# Fitting an antibody to a DUF4189 protein

The starting design is an antibody Fv that rests against a helix and neighbouring strands of a DUF4189 domain-containing protein from Stenotrophomonas maltophilia. All structures and binding outcomes here are computed, not measured.

Target: MSTGVWQRRWGAIAQDVSPREPGSYRPRGAAVSQKSKRVARSLAVDACRSDGGQKCEVWIAFRDQCVAIADPVGTLAPGATSVVRTAGSEVLARSGATRECREKLGQACEIAYSGCSLP

Starting design: VH: QVQLKQSGAELVRPGASVKLSCKASGYDFNVHALNWLKKRPGQGLEWIARISPIFNSRYYNENFKDKATLTAEKSSSNVYMQLSSLTSEDSAVYFCARNYVSKEGGPYSGLDVWGTGTTVTVSS VL: DIVMTQSQKFMSTSGGDRVSITCKTSQNRDNRVAWFQQKPGQSPKLLIYSGSKRHTGVSDRFTGSGSGTEFIFTISYAQSEDLADYFCHQRYGPYITFGAGTKLELK

Binder residues carry H: or L: for the heavy or light chain, each numbered sequentially; target residues have no prefix.

On the helix, S50 hydrogen-bonds to the backbones of H:V31 and H:A33, while D51 forms a salt bridge with H:R50 and hydrogen bonds with H:S52 and H:S57. CDR-H2 covers the strands and the loop residue Y25, and CDR-L3 reaches R49 and Q54. This is our first working design.

## Design 1

Problem: H:V101 in CDR-H3 lies against D46 and S50 on the helix. What does one extra carbon, H:V101I, do?

Solution: Predicted affinity is much lower, and no reliable pose emerges. The fit against the helix may be too close for a longer branch.

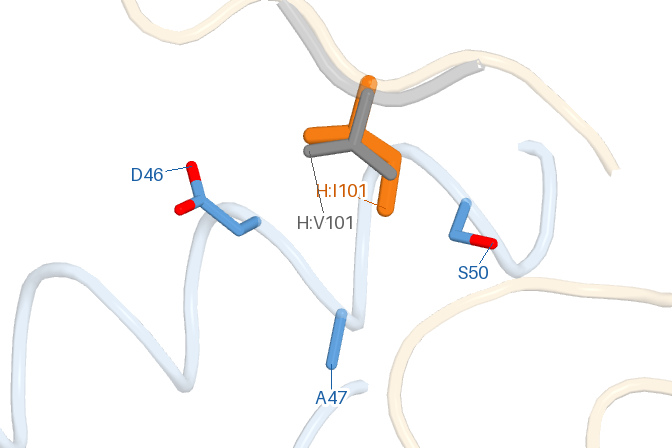
H:V101I is overlaid on the earlier pose, with the old side chain gray, the new one orange, and target D46, A47 and S50 blue. Each close-up shows one of several predicted models, with close polar atoms joined by dashes; the text follows the consensus of the predictions, so the two can differ.

## Design 2

Problem: H:R50 pairs with D51, H:F55 covers R28, G29, A30, I69 and Y113, and H:K103 has no steady partner. How does H:R50K/H:F55E/H:K103F fare?

Solution: It is a poorer predicted binder, with uncertain placement. Putting a charge on a largely nonpolar patch could be costly, though the three mutations cannot be separated.

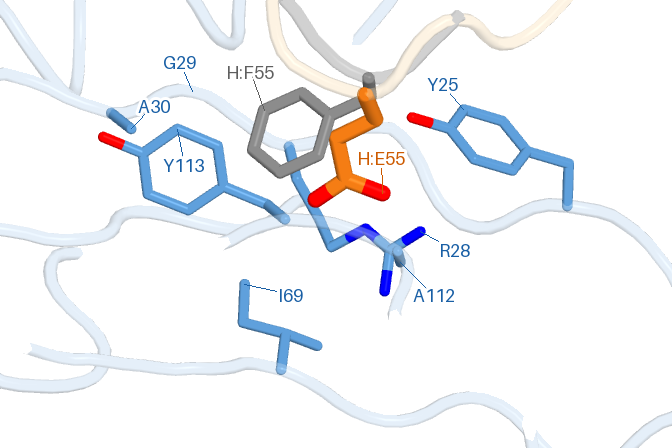
H:F55E is overlaid on the earlier pose near target R28, A30, I69 and Y113.

## Design 3

Problem: H:I54 in CDR-H2 touches A30 and Y113, while L:R32 in CDR-L1 makes no lasting contact. What follows from H:I54T/L:R32P?

Solution: Predicted binding is improved, and this becomes the working design. The threonine keeps Y113, and the proline has no steady partner. H:Y108 engages R49 and H:V31 meets D46, while CDR-L3 loses contacts with R49 and Q54. Either mutation could drive this rearrangement.

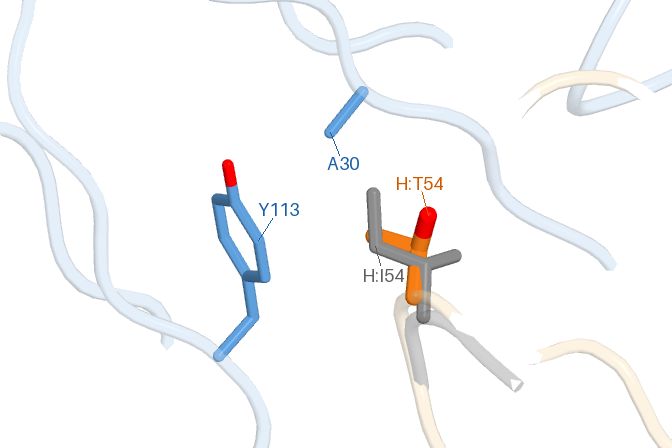
H:I54T is shown beside target A30 and Y113.

## Design 4

Problem: H:N30 grazes A47, the H:S102 backbone hydrogen-bonds to R49, and H:K103 brushes R49. What comes of the conservative set H:N30D/H:S102T/H:K103R?

Solution: It is expected to hurt badly. The complex cannot be modelled with confidence, so the cause is unclear, but a branched threonine might disturb the backbone that meets R49.

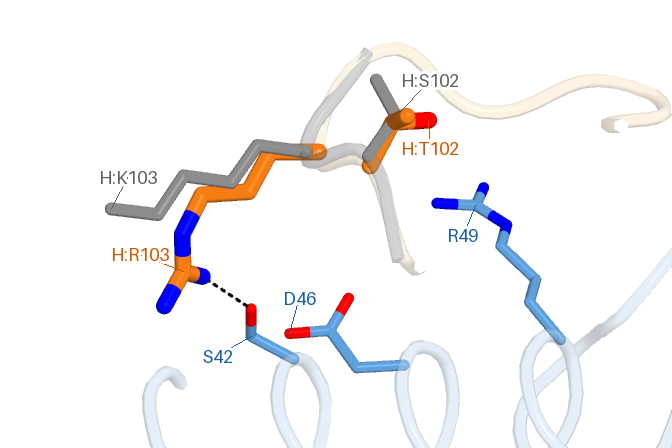
H:S102T/H:K103R is shown with target S42, D46 and R49.

## Design 5

Problem: H:V101 still sits on D46 and S50. What happens with an aromatic ring there, H:V101Y?

Solution: Predicted binding is sharply reduced, with no dependable pose. Isoleucine and tyrosine are both larger than valine, which suggests that space here is limited.

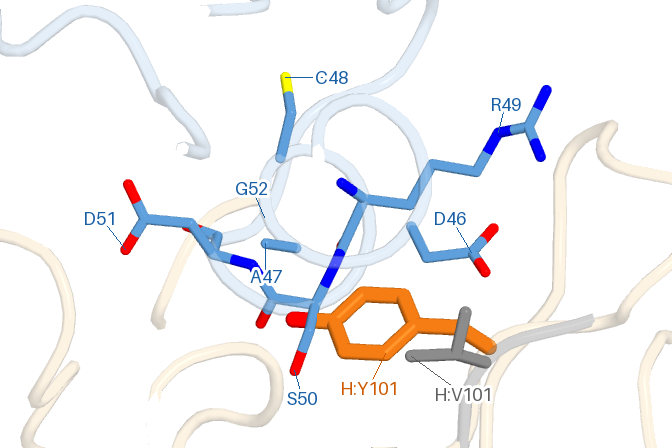
H:V101Y is overlaid on the earlier pose beside target D46 through G52.

## Design 6

Problem: The ring of H:F55 spans the strand residues R28, G29, A30, I69 and Y113. How does a flexible side chain, H:F55M, compare?

Solution: Predicted affinity is much higher, and the mutation joins the working design. Methionine keeps all those partners except I69. H:T54 now reaches A30, H:P107 meets Q54, and H:Y108 leans on S50 while losing hydrogen bonds to the helix backbone. A pliable, nonpolar side chain probably lets the surrounding loops settle better.

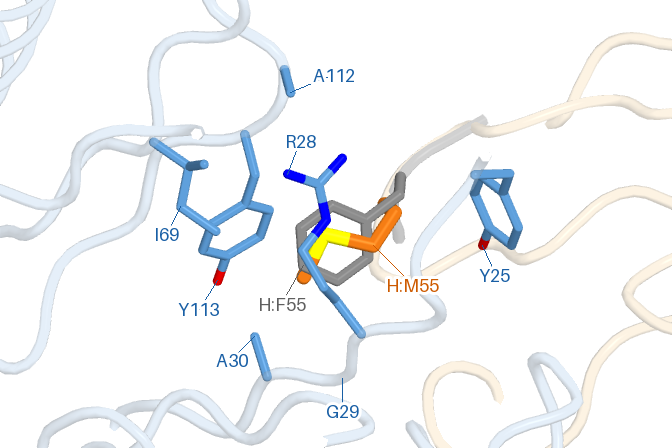
H:F55M is shown among target R28, G29, A30, I69 and Y113.

## Design 7

Problem: L:P32 has no steady contact with the target. What if L:P32R restores the original arginine?

Solution: The reversal is expected to reduce affinity greatly. Arginine lies against Q54, but the H:P107 contact with Q54, the H:Y108 packing on S50 and the H:S52 bond to D51 disappear. Proline may serve indirectly, by leaving room for CDR-H3.

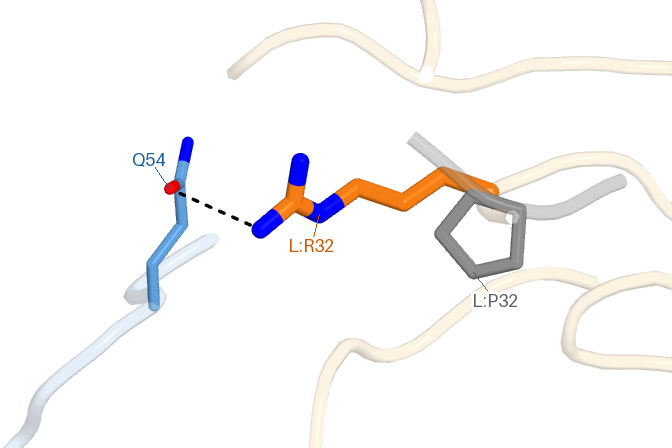
L:P32R is shown beside target Q54.

## Design 8

Problem: In CDR-H3, H:K103 has no stable partner and H:G106 only skims R49. Where does H:K103R/H:G106P lead?

Solution: Predicted affinity is lower. The arginine gains a salt bridge to D46 and a hydrogen bond to S42, and proline still skims R49, but H:Y108 leaves G52. An exposed ion pair may earn little, or proline may strain the loop.

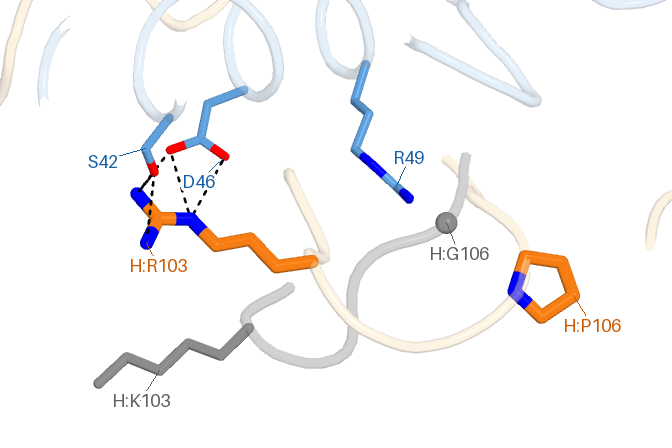
H:K103R/H:G106P is shown near target S42, D46 and R49, with the old binder overlaid on the new pose.

## Design 9

Problem: H:G105 and H:G106 lightly touch R49, and L:R91 brushes G52 and Q54. What is the effect of H:G105I/H:G106D/L:R91Q?

Solution: This is a far poorer predicted binder, and its placement is unresolved. CDR-H3 may need backbone shapes that glycine allows, although the light-chain mutation could also be responsible.

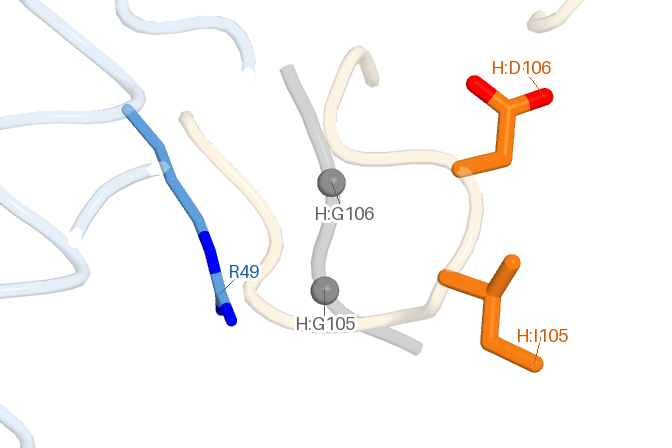
H:G105I/H:G106D is overlaid on the earlier pose beside target R49.

## Design 10

Problem: H:A33 in CDR-H1 bonds to S50 through its backbone, and H:K103 lacks a steady contact. How does H:A33N/H:K103R turn out?

Solution: Predicted binding is greatly reduced. Asparagine keeps the S50 bond and adds one to D51, while arginine finds no partner. However, H:S52 loses its bond to D51, H:R50 its bond to that residue's backbone, and H:M55 its contact with A30. The new donor may simply displace existing ones.

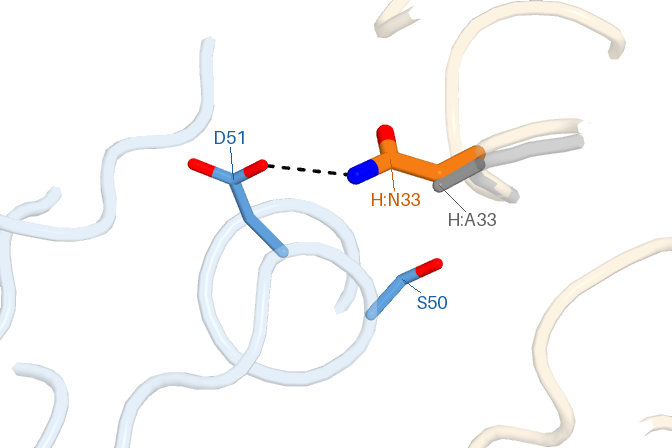
H:A33N is shown with target S50 and D51.

## Design 11

Problem: H:S109 in CDR-H3 makes no sustained contact with the target. What does H:S109Y change?

Solution: It is expected to hurt substantially. Tyrosine makes no steady contact either; H:Y108 loses G52 and H:N99 settles against S50. These small shifts do not explain so large a drop.

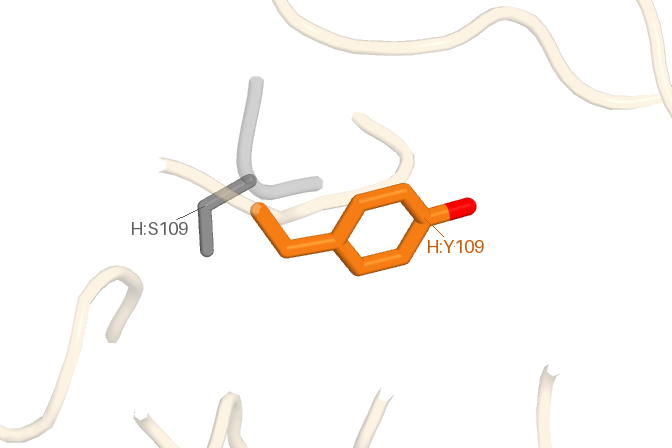
H:S109Y is shown with no target residue near enough to draw.

## Design 12

Problem: H:P107 rests on Q54, while L:P32 has no regular partner. What results from exchanging both prolines, H:P107G/L:P32R?

Solution: Predicted affinity is far lower. Arginine hydrogen-bonds to Q54, glycine lets go of it, H:Y108 loses its packing on S50 and G52, and H:S52 loses its bond to D51. The resemblance to design 7 suggests that arginine alone could account for much of this.

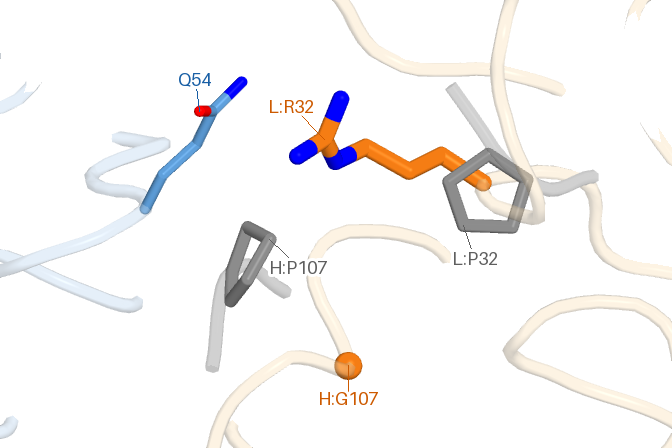
H:P107G/L:P32R is shown near target Q54, with the old binder overlaid on the new pose.

## Design 13

Problem: The H:A33 backbone bonds to S50, H:T54 touches G29 and A30, and H:N99 in CDR-H3 bonds to the S50 backbone. What does H:A33N/H:T54V/H:N99V do?

Solution: It is expected to enhance affinity, and becomes the working design. H:N33 adds a bond to D51, H:V54 sits on A30, and H:V99 rests against S50. The contacts lost in design 10 go again, but L:R91 now hydrogen-bonds to the backbones of S50 and D51. That may compensate, though no single mutation can claim the gain.

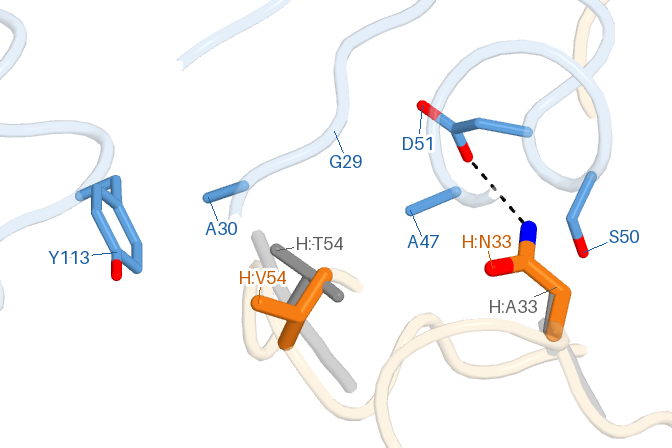
H:A33N/H:T54V is shown with target G29, A30, S50, D51 and Y113.

## Design 14

Problem: Neither H:S109 nor L:P32 steadily touches the target. How does H:S109Y/L:P32R behave in this new setting?

Solution: Predicted binding is reduced. Arginine lies against Q54 and hydrogen-bonds to it, tyrosine grazes it, and L:R91 loses hold of D51. Crowding near Q54 may draw the light chain off the helix.

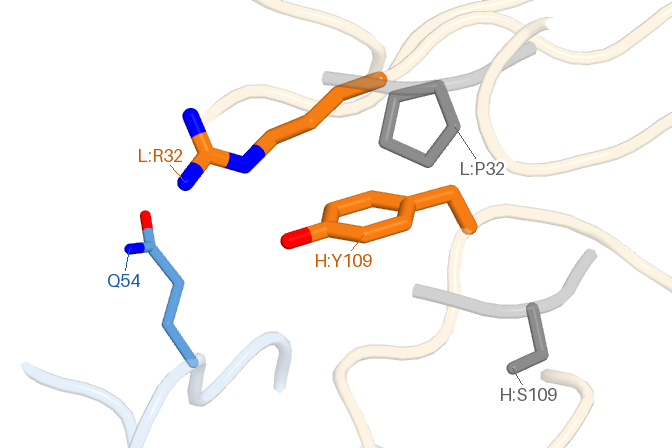
H:S109Y/L:P32R is shown beside target Q54.

## Design 15

Problem: H:K103, H:S109 and L:P32 all lack stable target partners. What about H:K103R/H:S109Y/L:P32R?

Solution: It is a much poorer predicted binder. H:R103 forms a salt bridge with D46 and L:R32 bonds to Q54, while H:Y109 has no steady contact. The drop exceeds that of design 14, suggesting that H:K103R adds a cost the contacts do not explain.

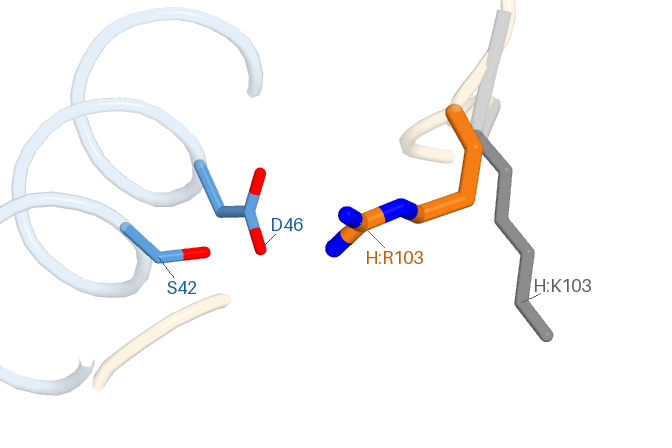
H:K103R is shown with target S42 and D46.

## What the target asks of a binder

Design 13 is the best overall, with much higher predicted affinity than the start and a confidently modelled interface. It carries H:A33N/H:I54V/H:F55M/H:N99V/L:R32P.

Final design: VH: QVQLKQSGAELVRPGASVKLSCKASGYDFNVHNLNWLKKRPGQGLEWIARISPVMNSRYYNENFKDKATLTAEKSSSNVYMQLSSLTSEDSAVYFCARVYVSKEGGPYSGLDVWGTGTTVTVSS VL: DIVMTQSQKFMSTSGGDRVSITCKTSQNRDNPVAWFQQKPGQSPKLLIYSGSKRHTGVSDRFTGSGSGTEFIFTISYAQSEDLADYFCHQRYGPYITFGAGTKLELK

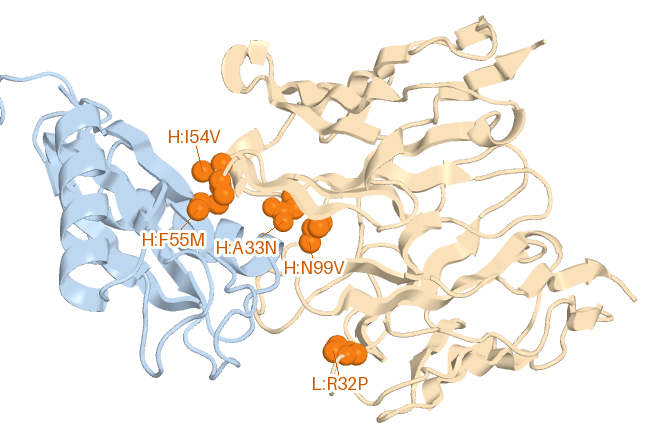
The final complex shows the target in pale blue, the binder in pale orange, and side chains changed from the start as orange spheres.

The predictions favor polar partners around S50 and D51, flanked by compact nonpolar side chains. H:R50 supplies the salt bridge, while H:N33, L:R91 and the H:V31 backbone supply hydrogen bonds. Valines H:V99 and H:V101 lie against the helix. H:N33 is favored only as tested alongside H:V54 and H:V99, so these are best kept together.

On the strands, the predictions favor flexible, nonpolar H:M55 over R28, G29 and Y113, with small H:V54 on A30. H:Y59 and L:P94 provide rings against Y25. Just off the interface, L:P32 is preferred to arginine, and H:S109 to tyrosine.

They argue against enlarging H:V101 and, less directly because the mutations come in groups, against charging the H:M55 position or replacing the glycines and proline of CDR-H3. Arginines reaching for D46 or Q54 add contacts, yet those designs lose predicted affinity, so a new contact must be judged by how the whole interface responds.